Client: I have a nanobody to improve against a bacterial DUF1801 domain-containing protein, a member of a family named for its unknown function. Residues are numbered straight along each chain.
The target sequence: MTTPCVFIRRCCDIAALASTLAPPPDEIADALNAFDAPVRNKLISLRALIYETAEETPQIGRISETLKWGQPSYAPAKPRIGSSIRLGTSNKAAGQCALFFICHTNLVDQFREIYAETLRFEGNRAIVINPAGALPREPLKHCIAMALSYHLNKQAGLS
The starting nanobody: QVQLVESGGGLVQPGGSLRLSCAASGFTFSNYMMNWYRQVPGQGLEWVTSIFVLGGTLYADSVKGRFTVSRDNPKSTVSLQMNSLKPEDTGVYYCMAFNSSSPSTLHWGQGTQVTVSS

In silico complex, binder last:
Amino acid sequence: MTTPCVFIRRCCDIAALASTLAPPPDEIADALNAFDAPVRNKLISLRALIYETAEETPQIGRISETLKWGQPSYAPAKPRIGSSIRLGTSNKAAGQCALFFICHTNLVDQFREIYAETLRFEGNRAIVINPAGALPREPLKHCIAMALSYHLNKQAGLS
Amino acid sequence: QVQLVESGGGLVQPGGSLRLSCAASGFTFSNYMMNWYRQVPGQGLEWVTSIFVLGGTLYADSVKGRFTVSRDNPKSTVSLQMNSLKPEDTGVYYCMAFNSSSPSTLHWGQGTQVTVSS
């Protein structure tokens, strides 16, 4: 499997970070390659951000990358760490990327309370990202970390 | 009554240091992820750092290496050590507590002003 060349940029820190990721498994690559280039490139950037966030948050541990309902899905490999994030496109807004969260976590409602001015949302399931725009990296890293550590953020009350 | 009270803000010259503290009451502090945000007038909230229930930390790129977050569960406090301060660190710093329980709970402090100016 070859690394995509579209992310090679001179003197770009983001490109350097993206270039250090191992290629995705074939089934994930196929799912991503099925999207038009603007959407595909943004989903690849979101994928890279998920791995970057997990690396910076050691308690999350290794990420399991699988397909769920045809969509790339990312969750801590060990049980009882966090909730999954799926990558795809908006059901309501054509041409928009989406990060999907598990509805019963209520995470999107919390993200909306924090980031109403910065991020766009869809129902109680999704953060919606315009593929033409810059990634709002800091808010997304925080949301990704909250999702991937979801079960850790309530387990300390074992008493 | 849930309460989060920030303290330790002030005026400091570039390159200086400050230590912020957030004292929590009215909830089981050890069950909450603790967060620091800052706000410059006319701009939205900017996430600064988080410390998770089990003690792991995550930092915004702009403060990585300069700021250190810590928590003291027996004292129900979270602290933010801010070193090598820059004028762009100026803002009102807010403490926020988050718990993933259903329904999820957010509590906000009232803020403390940090001004970095020569």
How does the starting design sit, and how far can I trust what you say about it?

Consultant: In the modelled pose it lies across target helices, using all three CDR loops and some framework. From CDR1, the binder's M33 packs against the target's M146 and N153, while N35 hydrogen-bonds to H142. In CDR2, S50 also hydrogen-bonds to H142, F52 covers T57, Q59, A145 and S149, V53 rests on A156, and L58 lies against E56. The framework's D61 forms salt bridges with R137 and K141. In CDR3, F98 packs on Q110 and M146, and S100 engages Y150, N153 and K154. As for trust, every pose and every verdict here is a computed prediction; no assay has tested any of it.

Client: Start with CDR2. What's the binding outcome of V53Y?

Consultant: A large reduction, by prediction. V53 is a compact side chain packed on the target's A156. With Y53 the binder no longer settles into a pose the prediction can trust, so there are no new contacts to read. The likely reason is size: a bulky aromatic ring may not fit where valine did. The starting design stays the best so far.

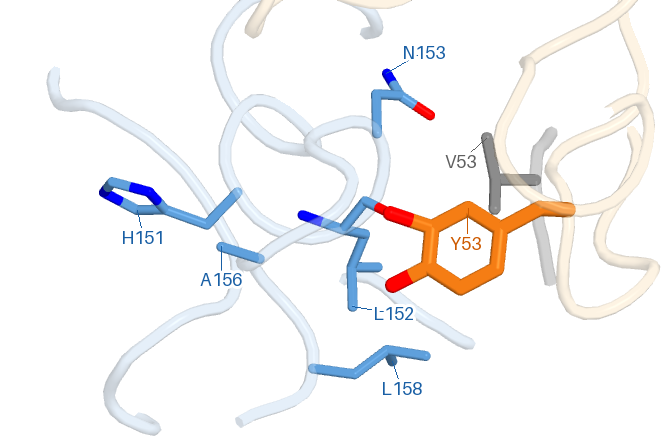
V53Y in close-up, with the old side chain in gray, the new one in orange and target residues H151, L152, N153, A156 and L158 in blue. Only one of the repeated predictions is pictured each time, with dashes for its possible hydrogen bonds; the text counts only contacts that most of the models share.

Client: Thinking about S102E for the binder, out in CDR3. Worth it?

Consultant: Probably not; binding is predicted to fall sharply. S102 has no steady contact with the target, yet with E102 the predicted docking becomes unreliable. The replacement adds a negative charge, but the contacts don't explain why that should cost so much. The starting design still leads.

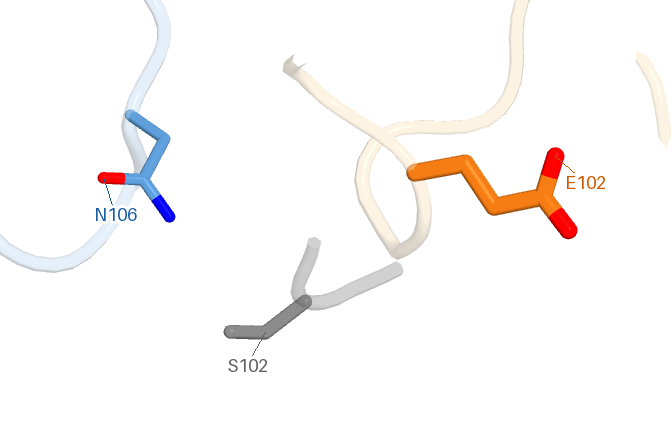
S102E, with the variant laid onto the earlier design's pose, near target residue N106.

Client: Is the S101G variant, one position earlier in CDR3, worth pursuing for binding?

Consultant: Yes, it is predicted to bind better, and it becomes the best design so far. S101 only grazes the target's K154, and G101 does little more, brushing Y150 and K154. Nearby, the binder's N99 now packs on K154. Glycine's extra backbone freedom may let the loop settle better, though the contact changes are small.

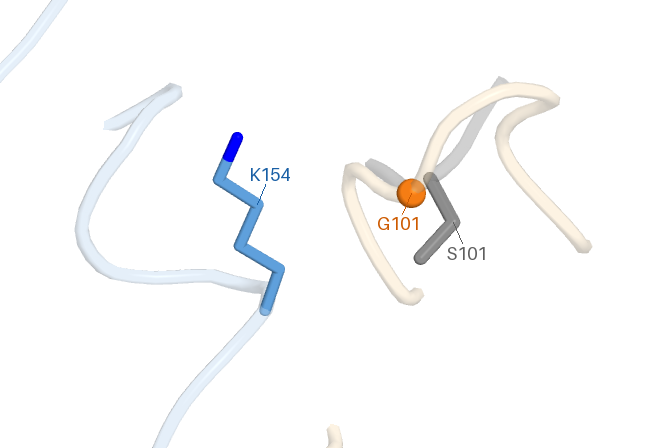
S101G in close-up, with target residue K154.

Client: Next to that glycine, rate S100D: helps, hurts, or neutral?

Consultant: Hurts, and badly, according to the prediction. S100 is well engaged: its side chain hydrogen-bonds to the backbone of the target's Y150, it packs on Y150, N153 and K154, and its backbone bonds to that of N153. With D100, no dependable pose remains. A full negative charge probably suits this close-packed spot poorly, even with the positive K154 nearby. The S101G design remains the best so far.

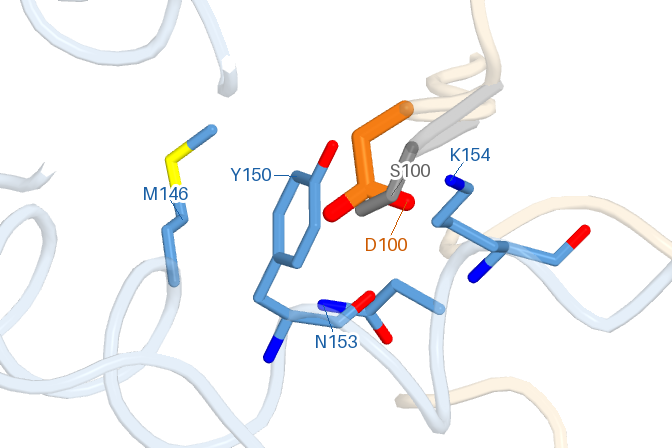
S100D in close-up, with target residues M146, Y150, N153 and K154.

Client: Would you expect L58F, at the far end of CDR2, to help this binder engage the target?

Consultant: No, it should hinder engagement, and by a wide margin in the prediction. L58 packs on the target's E56. F58 leaves the model without a convincing pose. Both side chains are greasy, so the ring's bulk is the more likely problem. The best design so far keeps L58.

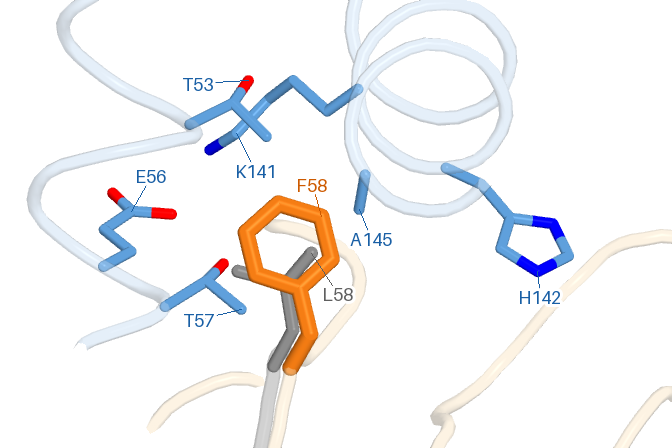
L58F in close-up, with target residues T53, E56, T57, K141, H142 and A145.

Client: What's the binding outcome of S50N, also in CDR2?

Consultant: A large predicted reduction. S50 hydrogen-bonds to the target's H142; N50 is left with only a glancing contact there, and N99 loses its packing on K154. Asparagine is polar too, so polarity alone doesn't seem to be enough; its larger amide group may be a poor match for H142. S50 stays in the best design so far.

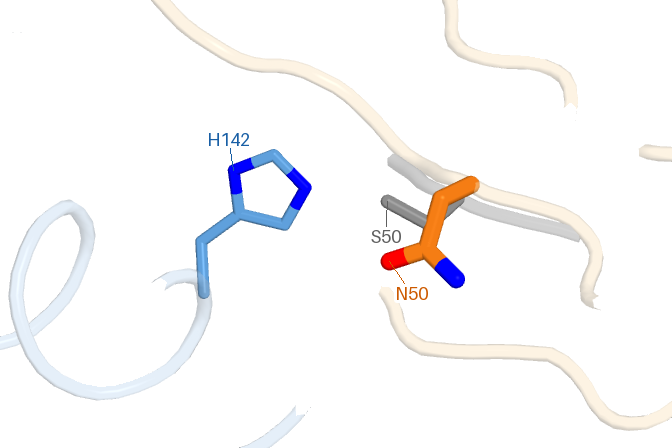
S50N in close-up, with target residue H142.

Client: Thinking about F98M for the binder, in CDR3. Worth it?

Consultant: Probably, yes. A gain in binding is predicted, and this becomes the best design so far. F98 packs on the target's Q110, M146 and N153. M98 keeps Q110 and M146, gives up N153 and picks up I114. Elsewhere the changes are mixed: Y37 gains a hydrogen bond to Y115, while F52 loses packing on Q59 and S149. Methionine's flexible, greasy chain may suit this patch better than a rigid ring.

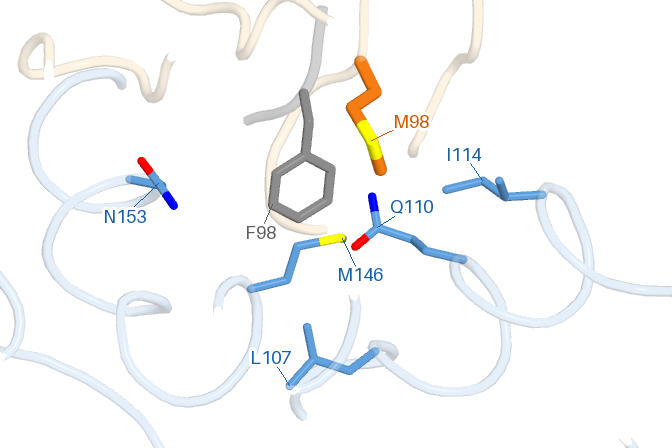
F98M in close-up, with target residues L107, Q110, I114, M146 and N153.

Client: Is the L58Q variant worth pursuing for binding?

Consultant: No, it is predicted to bind much worse. L58 packs on the target's E56. Q58 gives that up for a side-chain hydrogen bond to the backbone of K141, and F52 also loses its packing on T57. The new bond seemingly doesn't repay the lost greasy contact. The F98M design stays in front.

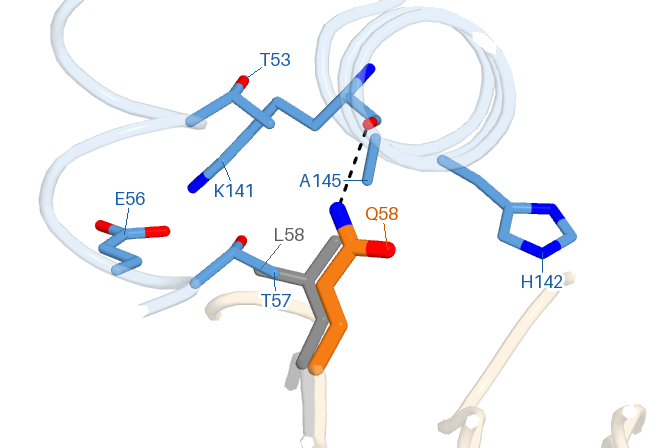
L58Q in close-up, with target residues T53, E56, T57, K141, H142 and A145.

Client: Now a pair, S50T+S104N, in CDR2 and CDR3. Rate it: helps, hurts, or neutral?

Consultant: Helps, on the prediction, and both replacements go into the new best design so far. T50 keeps the hydrogen bond to the target's H142. N104 trades packing on Q110 for a light touch on E113. The backbones of G101 and S102 gain hydrogen bonds to N106 and Q110 respectively, while S102's earlier bond to N106 goes. Threonine may add a little greasy contact without losing its hydroxyl, but this design can't say which replacement earns the gain.

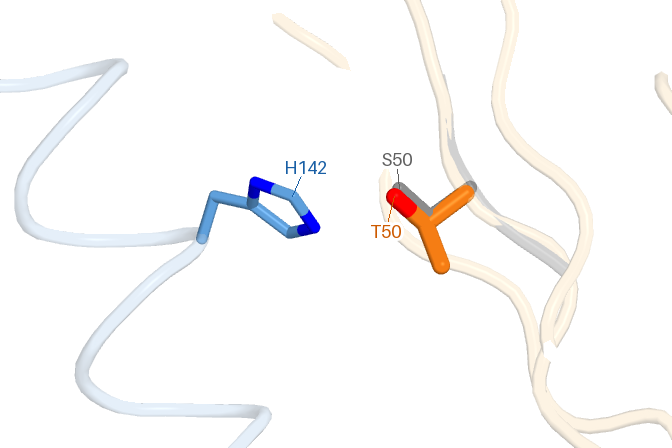
The S50T part of the pair in close-up, with target residue H142.

Client: Would you expect L58I to help this binder engage the target?

Consultant: No, engagement seems unaffected in the prediction. L58 now packs on the target's E56 and K141; I58 packs on K141 and A145 instead. Y37 loses its packing on Y115 and its hydrogen bond to H142, yet the verdict barely moves. Isoleucine is as greasy as leucine and about the same size, which probably explains the tolerance. The best design so far keeps L58.

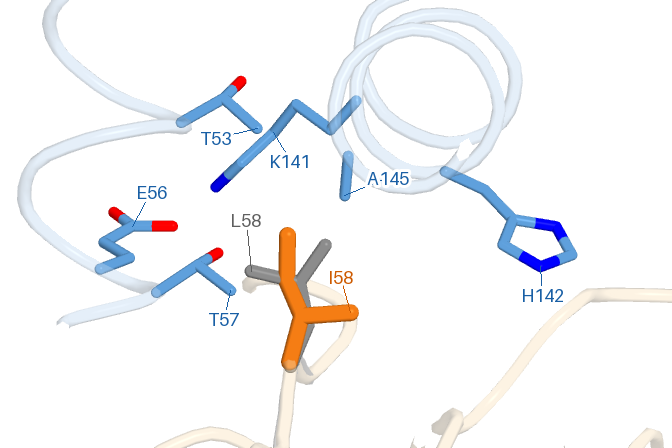
L58I in close-up, with target residues T53, E56, T57, K141, H142 and A145.

Client: What's the binding outcome of N35Y+S102F, one replacement in CDR1 and one in CDR3?

Consultant: A large reduction is predicted. N35 hydrogen-bonds to the target's H142, and S102 reaches Q110 through its backbone. With Y35 and F102 together, the pose falls apart. Each swaps a small polar residue for a bulky aromatic, which may be too much to accommodate, but the blame can't be divided between them. The S50T+S104N design still leads.

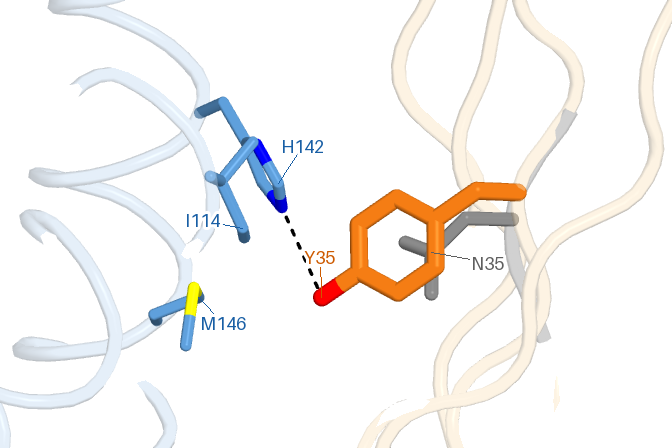
The N35Y part of the pair in close-up, with target residues I114, H142 and M146.

Client: Thinking about F52T+L58Y for the binder, both in CDR2. Worth it?

Consultant: Probably not; binding is predicted to fall a long way. F52 covers the target's T57, A145, M146 and N153, and L58 packs on E56 and K141. With T52 and Y58, no pose holds up. Threonine offers far less greasy surface than phenylalanine, and tyrosine is bulkier than leucine, so either could be at fault. The best design so far is unchanged.

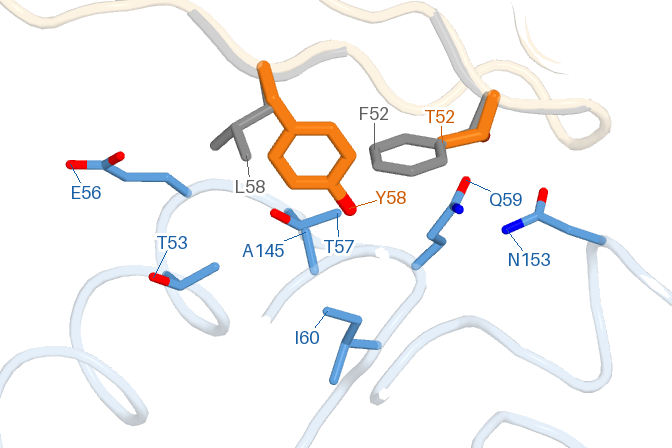
F52T+L58Y, with the variant laid onto the earlier design's pose, near target residues T53, E56, T57, Q59, I60, A145 and N153.

Client: Is the Y59D variant, next door in CDR2, worth pursuing for binding?

Consultant: Not for binding; it's predicted to be unchanged. Y59 only skims the target's K141, and D59 has no lasting contact at all. With so little resting on this side chain, there is probably little to lose. Y59 stays.

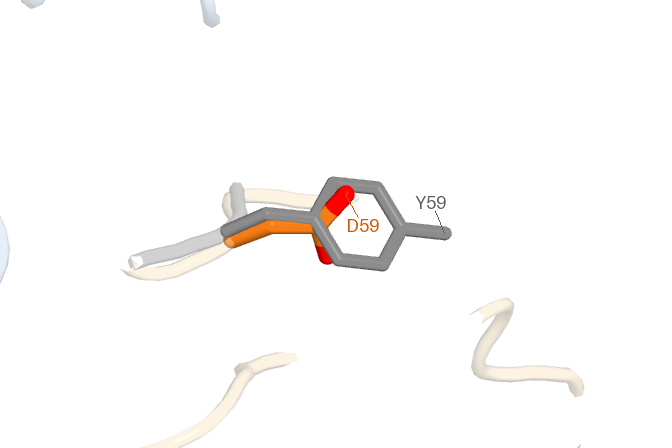
Y59D in close-up, with no target residue close enough to be drawn.

Client: Back in CDR3, rate S102K: helps, hurts, or neutral?

Consultant: Neutral, as predicted. S102 bonds to the target's Q110 through its backbone, and K102 does the same. Since the side chain isn't making that bond, changing it probably matters little here. The best design so far keeps S102.

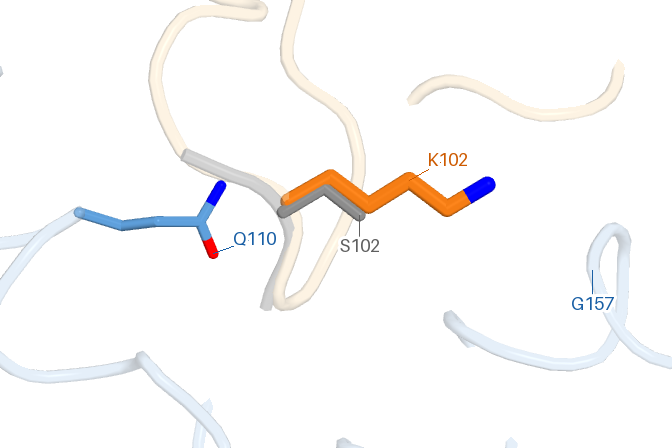
S102K in close-up, with target residues Q110 and G157.

Client: Would you expect T50S, which puts serine back in CDR2, to help this binder engage the target?

Consultant: No, it should hinder engagement; the predicted loss is clear, though not among the largest. Both T50 and S50 hydrogen-bond to the target's H142, so that bond isn't the difference. What goes is threonine's methyl group, whose greasy contact or bulk may help. This isolates position 50: threonine is favored there with N104 in place. T50 stays.

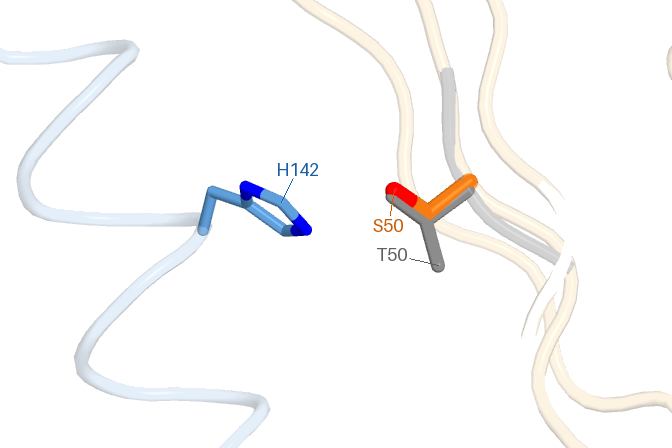
T50S in close-up, with target residue H142.

Client: What's the binding outcome of T50S+G101S, which returns both positions to serine?

Consultant: A large reduction, by prediction, and a steeper one than T50S gives alone. S50 again keeps its bond to the target's H142. G101's backbone bonds to N106 and Q110 disappear, leaving S101 just grazing K154, and M33, F52 and S100 all lose packing on N153. The extra loss points to G101S, perhaps because serine restricts the backbone more than glycine does.

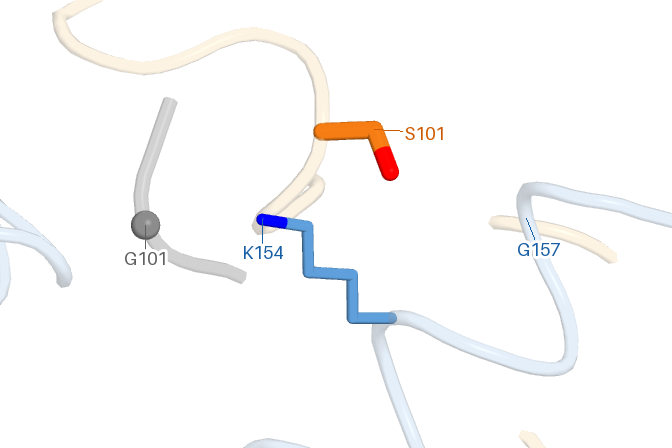
The G101S part of the pair in close-up, with the old binder laid onto the new pose, near target residues K154 and G157.

Client: So which design ends up best overall?

Consultant: The S50T+S104N design, which also carries S101G and F98M. It is predicted to be far better than the starting design, with a confident modelled interface.
Its sequence: QVQLVESGGGLVQPGGSLRLSCAASGFTFSNYMMNWYRQVPGQGLEWVTTIFVLGGTLYADSVKGRFTVSRDNPKSTVSLQMNSLKPEDTGVYYCMAMNSGSPNTLHWGQGTQVTVSS

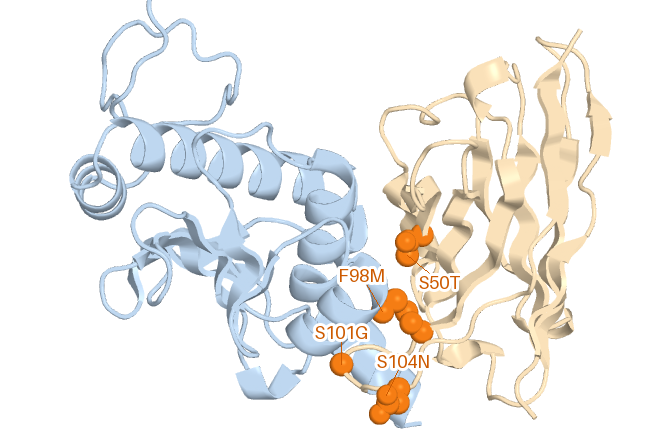
The whole final complex, with the target in pale blue, the binder in pale orange and the side chains that differ from the start as orange spheres.

Client: What does this target want from a binder?

Consultant: The predictions favor a snug, mostly greasy surface with a few well-placed polar contacts. At position 50, a small hydroxyl side chain reaches the target's H142; threonine is preferred to serine, and asparagine does poorly. Position 58, facing E56 and K141, wants a mid-sized greasy residue: leucine and isoleucine are about equal, while phenylalanine and glutamine cost a lot. Tyrosine failed there too, but only alongside F52T.

At position 98, flexible methionine is favored over phenylalanine against Q110, I114 and M146. Position 101 favors glycine, whose backbone reaches N106 and Q110. Keep S100 by Y150 and N153, avoiding aspartate, and keep V53 compact, avoiding tyrosine.

Position 59 tolerates change, at least to aspartate. Position 102 accepts lysine, but glutamate did badly in an earlier design, so it isn't free for anything. Some doubts remain: N104 was never separated from S50T in the pair that brought the gain, and N35 and F52 were changed only in failed pairs. Their contacts with H142 and with the T57, A145 and M146 patch are reasons to keep them, not proof that they are essential.